# A helical minibinder against a YabP/YqfC family sporulation protein

We begin with a minibinder of 93 residues that lays two helices across the strands and neighboring loops of its target, a YabP/YqfC family sporulation protein from Bacillota.

Here is the target: MAFSKELEEKLGQVVGEVTCRIEWLPNLGVIVEGGKGLYYYSPECVKVRAKGGMVVVEGEGLYVYETRTDEVVLRGRAASVRWE

And here is the starting design: SKKVEKLQEESLPLQQAVVRLIRRLRNPDSSKRLHQALQEFVNSLGAYEDAVAESGGDEGSEVVKKAYETVMEKKEEVERLMKEYEKEVEAQN

Folding the sequences together gives this model.
Amino acid sequence: MAFSKELEEKLGQVVGEVTCRIEWLPNLGVIVEGGKGLYYYSPECVKVRAKGGMVVVEGEGLYVYETRTDEVVLRGRAASVRWE
Amino acid sequence: SKKVEKLQEESLPLQQAVVRLIRRLRNPDSSKRLHQALQEFVNSLGAYEDAVAESGGDEGSEVVKKAYETVMEKKEEVERLMKEYEKEVEAQN
């Protein structure tokens, strides 16, 4: 989605104290850079901890592909991504 | 809460290990079962965090104690399945 991608790029331009960066690859999944592990996990909704809040991904067939100290990689069909 | 933070920190390497094992399993039933166990563990930890927050940090309340016990039960199940499926992966080679 061009609008959502443009918003992510503008947020990625914030210097210094960026809490996380979200890359949405529509046919592949979602990468949460700065993610601190999972808070909620289901095929329809995944919530990823981040500094100061939570990244919420909703969709279908969601699953975690990889978690690292500061990165969570989700695969599946993400329909929405928001900050809570 | 320092107890919540400690569990969150300890949970991360377990989540990572589970995810890596899931990717190595060739049997889809085993993969699905381990995914479900991971889901139950993660969600129980979130519920414990919610219970602590709602109690104002009262780790001694019965609701918080029950939520903590559930986290430990789900963690033990994940660990049990990991041991079982690690042997399955070894047998695939």

On the binder's first helix, Gln16, Val19 and Arg23 follow the target strand from Val64 to Arg68. On its second helix, His35, Val42, Asn43 and their neighbors meet the target's run of tyrosines, Tyr39, Tyr40 and Tyr41. Every structure and outcome we discuss is computed, and none has been checked by experiment. In each round, a script makes a change to the running best, and we compare the two.

## Along the tyrosine strand

Round 1 is p.Leu38Glu, replacing a second-helix leucine that rests against target Tyr41. Predicted binding is weaker. The glutamate still reaches Tyr41, but binder Gln15 and Arg23 lose their hydrogen bonds to the target. A charged group is probably costly in a spot suited to a hydrophobic side chain.

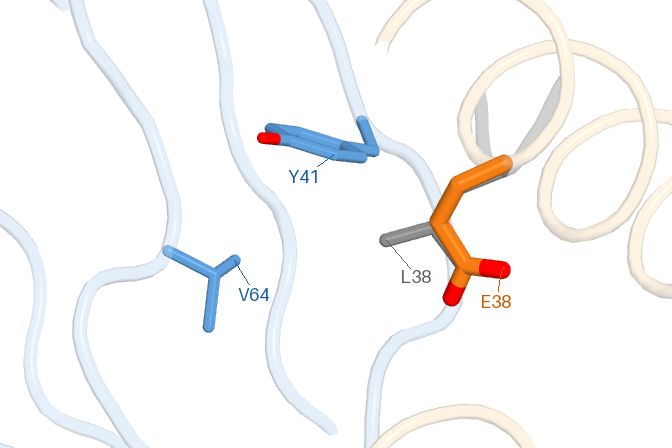
The change p.Leu38Glu beside target Tyr41 and Val64, with the old side chain in gray, the new one in orange and target residues in blue. Dashes in these pictures mark polar contacts in a single prediction; some don't hold up in repeat predictions, and the text doesn't count them.

Round 2 brings p.Glu49Lys. This binder glutamate lies against target Tyr39 and forms a salt bridge with target Arg49. The variant ranks lower. Lysine keeps the tyrosine contact but loses the bridge, and trading an attractive pair for two positive charges is the likely cost.

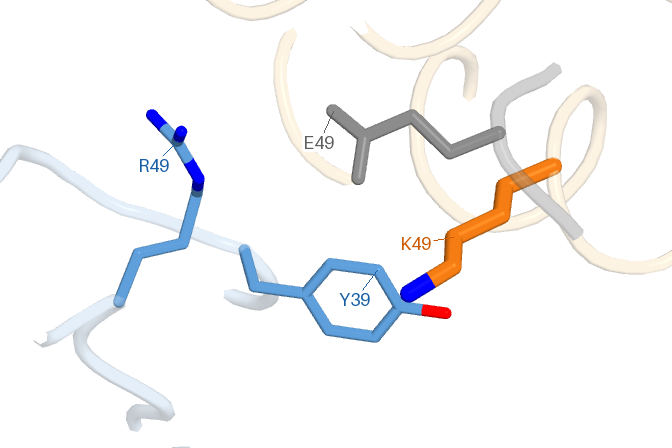
The change p.Glu49Lys with target Tyr39 and Arg49.

In round 3, p.Val42Ala trims a valine that touches target Leu38, Tyr39, Tyr40 and Tyr41. Predicted binding is about the same, so the starting design remains the running best. Alanine retains only the contact with target Leu38, which the binder's own Leu38 now also reaches. The valine's tyrosine contacts appear dispensable here.

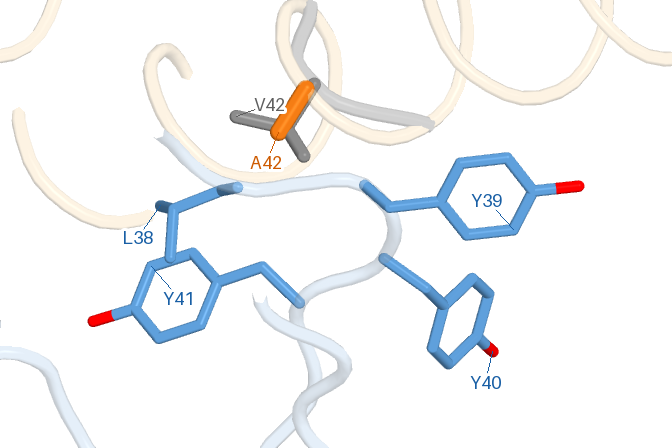
The change p.Val42Ala with target Leu38, Tyr39, Tyr40 and Tyr41.

## The middle of the first helix

Round 4 is p.Leu14Ile, at a binder position with no lasting contact with the target. The change is computed to be favorable, and we carry it forward. Isoleucine makes no consistent contact either, so the contacts do not explain the gain. An effect on the binder's own packing is one possibility.

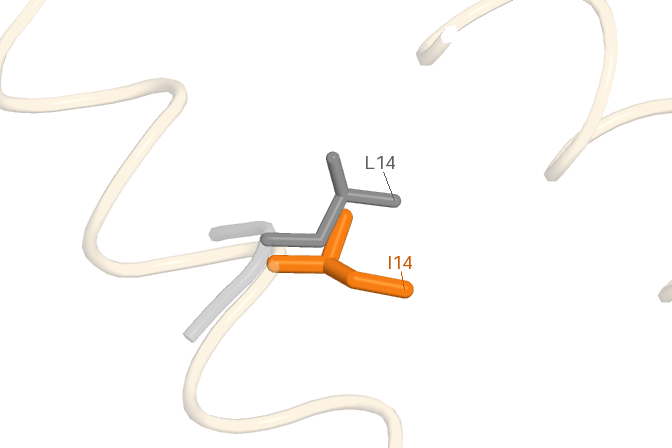
The change p.Leu14Ile, with no target residue near enough to be drawn.

Next door, round 5 tries p.Gln15Asn. The glutamine leans on target Leu38 and hydrogen bonds to its backbone. Predicted binding is much stronger, and this becomes the running best.

The shorter asparagine only grazes target Leu38 and Thr67, so look at its neighbors. Binder Gln16 gains a hydrogen bond to the backbone of target Thr67. Binder Arg20 gains a salt bridge with target Glu66, though it also approaches the positive Arg68. Some contacts go, including a hydrogen bond from binder Arg23 to target Tyr65. Shortening this side chain may let the helix settle more favorably along the strand bearing Glu66.

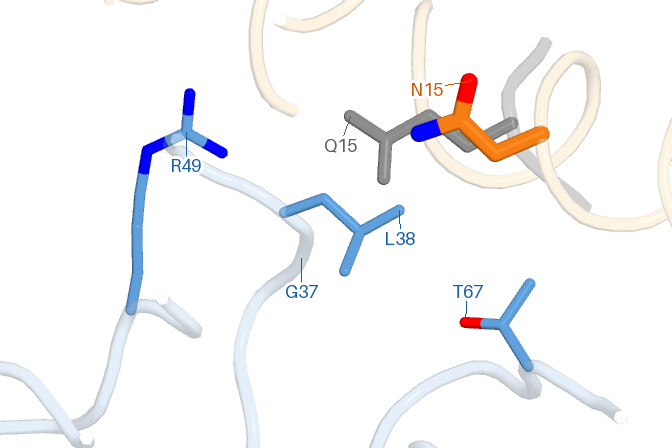
The change p.Gln15Asn with target Gly37, Leu38, Arg49 and Thr67.

## Around target Val64 and Tyr41

Round 6 returns to the binder leucine that rests on target Tyr41, with p.Leu38Phe. The design ranks higher, and the phenylalanine joins the running best. Its ring contacts target Leu38 and Val64 in place of Tyr41, while binder Val42 also lets go of Tyr41. A larger hydrophobic side chain plausibly covers this nonpolar patch better, which fits the lower rank of glutamate here.

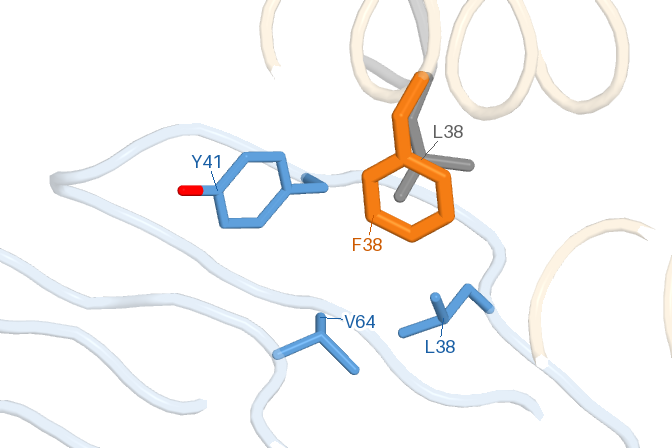
The change p.Leu38Phe with the target's own Leu38, Tyr41 and Val64.

For round 7, consider p.His35Val. The histidine both touches target Tyr41 and hydrogen bonds to it. This change is computed to be strongly unfavorable. Valine meets target Pro43 instead, and the first helix is affected too: Val19 loses target Val64 and Glu66, and Arg20 loses its salt bridge. The histidine's polar ring may help set the position of the whole binder.

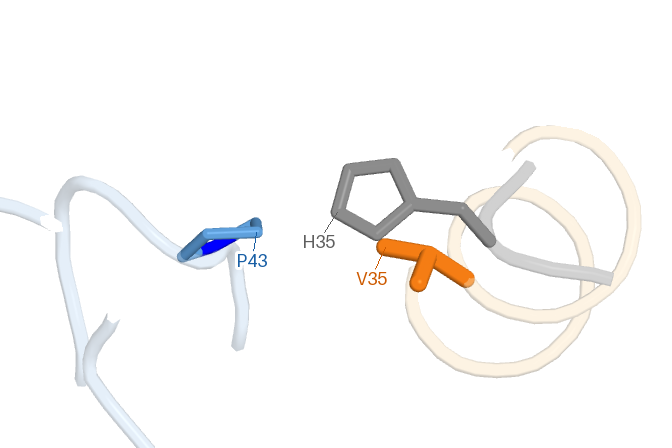
The change p.His35Val near target Pro43, with the previous binder superimposed on the variant's placement.

Round 8, p.Phe38Pro, replaces the ring lying on target Leu38 and Val64. Predicted binding is far weaker. Proline leaves that patch and merely brushes target Tyr41. It also lacks the backbone hydrogen bond donor that a helix uses, so distortion may add to the lost packing.

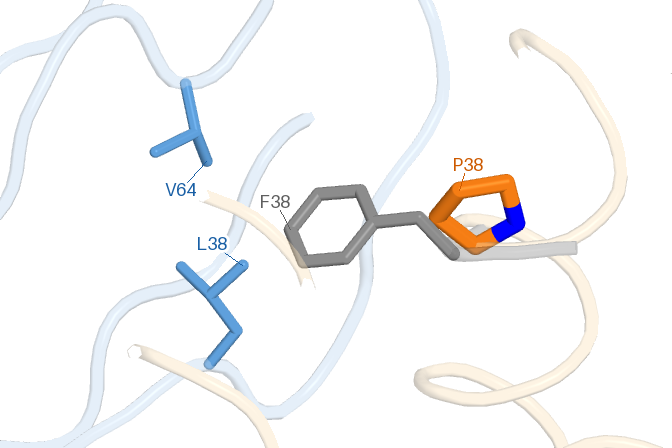
The change p.Phe38Pro with target Leu38 and Val64.

In round 9, p.Val19Leu lengthens a first-helix side chain that sits against target Val64 and Glu66. The result ranks lower. Leucine keeps those contacts and adds target Thr67, but binder Arg20 and Arg23 lose their salt bridges to Glu66, and Gln16 loses its hydrogen bond. The extra bulk probably holds these polar partners apart.

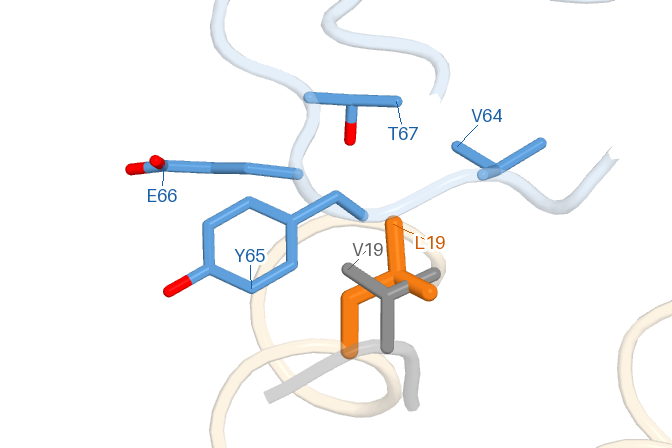
The change p.Val19Leu with target Val64, Tyr65, Glu66 and Thr67.

## Charged side chains facing target Tyr39 and Glu66

Round 10 is p.Asp50Ser, where the binder's aspartate lies against target Tyr39 and hydrogen bonds to it. The ranking hardly moves, and we keep the aspartate. Serine preserves the hydrogen bond, suggesting that a small polar group is enough and the negative charge is optional.

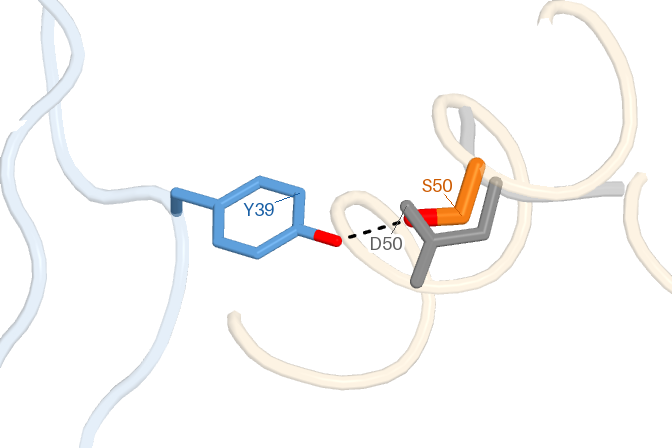
The change p.Asp50Ser with target Tyr39.

Round 11 reverses a charge with p.Arg23Glu. In the running best, this arginine lies along target Tyr65, hydrogen bonds to its backbone and forms a salt bridge with target Glu66. The variant ranks far lower. Glutamate scarcely reaches Tyr65, and binder Val19 loses contact with Glu66. Losing the arginine's interactions is the likely cause, perhaps compounded by repulsion from Glu66.

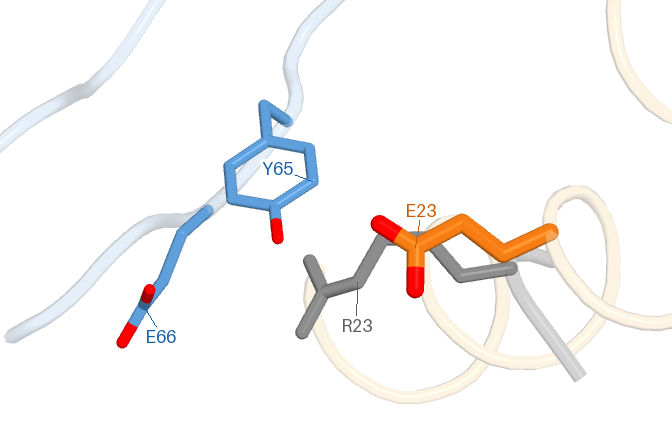
The change p.Arg23Glu with target Tyr65 and Glu66.

One helical turn away, round 12 makes p.Arg20Phe. This arginine pairs with target Glu66 but also sits near the like charge of target Arg68. Predicted binding is much weaker. Phenylalanine finds no stable partner on the target, so the salt bridge seems to be worth more than any relief from repulsion.

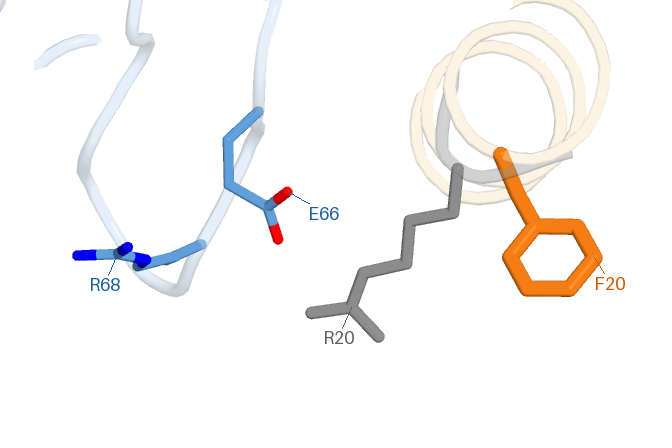
The change p.Arg20Phe with target Glu66 and Arg68.

## Where each helix meets its strand

Round 13 is p.Gly46Ile, at a second-helix glycine that just skims target Tyr39. It is computed to be highly unfavorable. The variant cannot be placed reliably on the target, so we have no new contacts to read. The helix may pass too close to the tyrosines to accommodate a branched side chain.

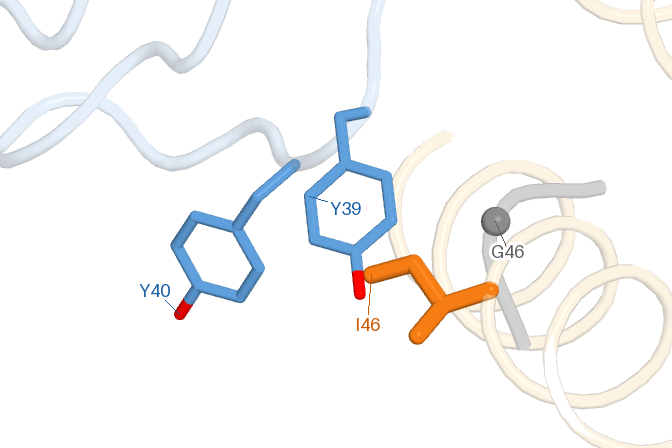
The change p.Gly46Ile with target Tyr39 and Tyr40.

In round 14, p.Arg23Lys puts another positive residue in place of the arginine that engages target Tyr65 and Glu66. The design ranks much lower. Yet lysine keeps the packing, the backbone hydrogen bond and the salt bridge, and only binder Val19's contact with Glu66 disappears. That hardly explains so large a drop. Taken with the glutamate result, it suggests that arginine's reach and flat guanidinium group matter beyond their charge.

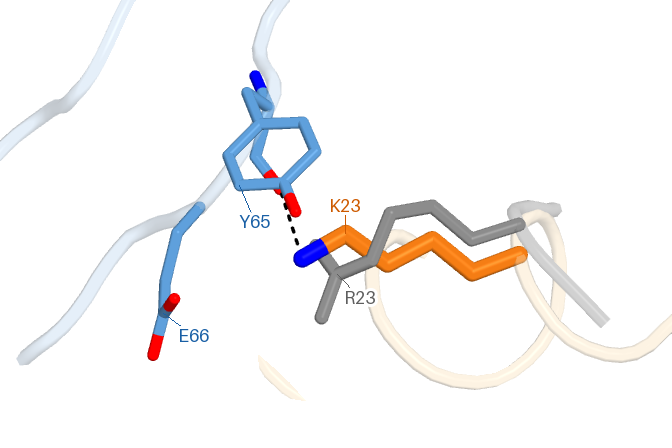
The change p.Arg23Lys with target Tyr65 and Glu66.

Round 15 tries p.Val42Glu, on a valine that now touches target Leu38 and Tyr40. Predicted binding is far weaker, and no dependable arrangement of the complex emerges. Since alanine is tolerated here, the trouble is probably a longer, charged side chain pressed against a largely nonpolar surface.

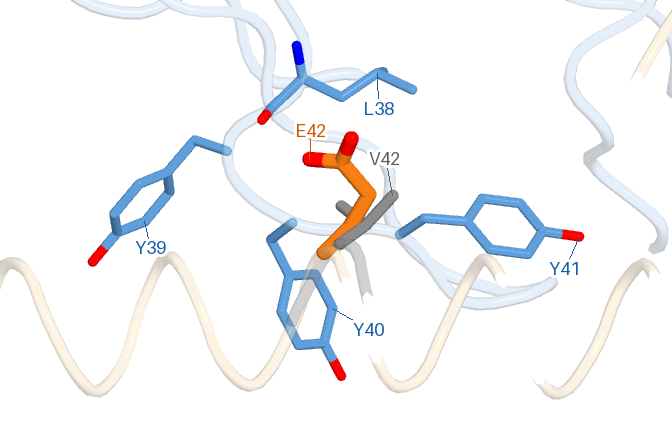
The change p.Val42Glu with target Leu38, Tyr39, Tyr40 and Tyr41, the variant superimposed on the earlier design's placement.

With round 16, p.Gly46Tyr, an aromatic ring replaces the glycine that lightly touches target Tyr39. This variant ranks far lower, and its position on the target is uncertain. As with isoleucine, lack of room is the simplest inference.

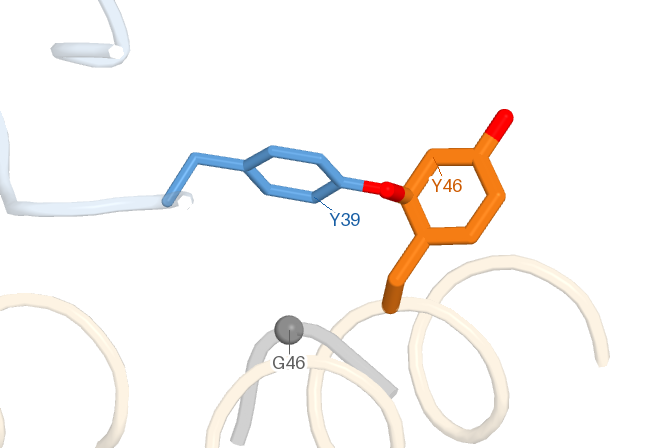
The change p.Gly46Tyr with target Tyr39.

Round 17 is p.Gln16Thr. The glutamine rests on target Thr67 and hydrogen bonds to its backbone. Predicted binding is essentially unchanged, and the running best keeps its glutamine. Threonine gives up the packing but makes a hydrogen bond to the same backbone, which may be what counts at this position.

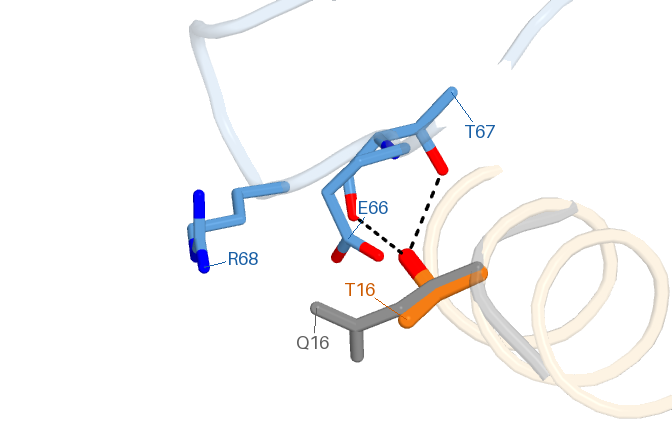
The change p.Gln16Thr with target Glu66, Thr67 and Arg68.

## The interface as a whole

The overall best design is p.Leu14Ile+p.Gln15Asn+p.Leu38Phe. It ranks far higher than the start, and its interface is predicted with confidence.

Here is its sequence: SKKVEKLQEESLPINQAVVRLIRRLRNPDSSKRLHQAFQEFVNSLGAYEDAVAESGGDEGSEVVKKAYETVMEKKEEVERLMKEYEKEVEAQN

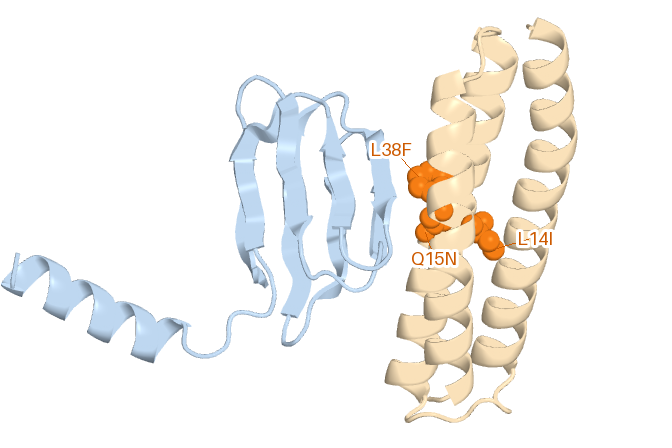
The whole final complex, with the target in pale blue, the binder in pale orange and the side chains that differ from the start as orange spheres.

So what does this target want from a binder? On the first helix, the predictions favor arginines at positions 20 and 23 facing target Glu66, with a compact valine at 19. Position 16 can be glutamine or threonine, either of which bonds to the backbone of target Thr67. Asparagine at 15 and isoleucine at 14 are favored as well, apparently through indirect effects.

On the second helix, they favor phenylalanine at 38 over the target's Leu38 and Val64, histidine at 35 against target Tyr41, and glutamate at 49 opposite target Arg49. Position 42 suits a small nonpolar residue, position 46 suits glycine, and position 50 accepts either aspartate or serine as a partner for target Tyr39.

The predictions argue against bulk at binder positions 19 and 46, negative charge at 23, 38 and 42, positive charge at 49, and proline at 38. They also disfavor trading the polar contacts of binder Arg20 or His35 for hydrophobic side chains, and even lysine is a poor stand-in for Arg23.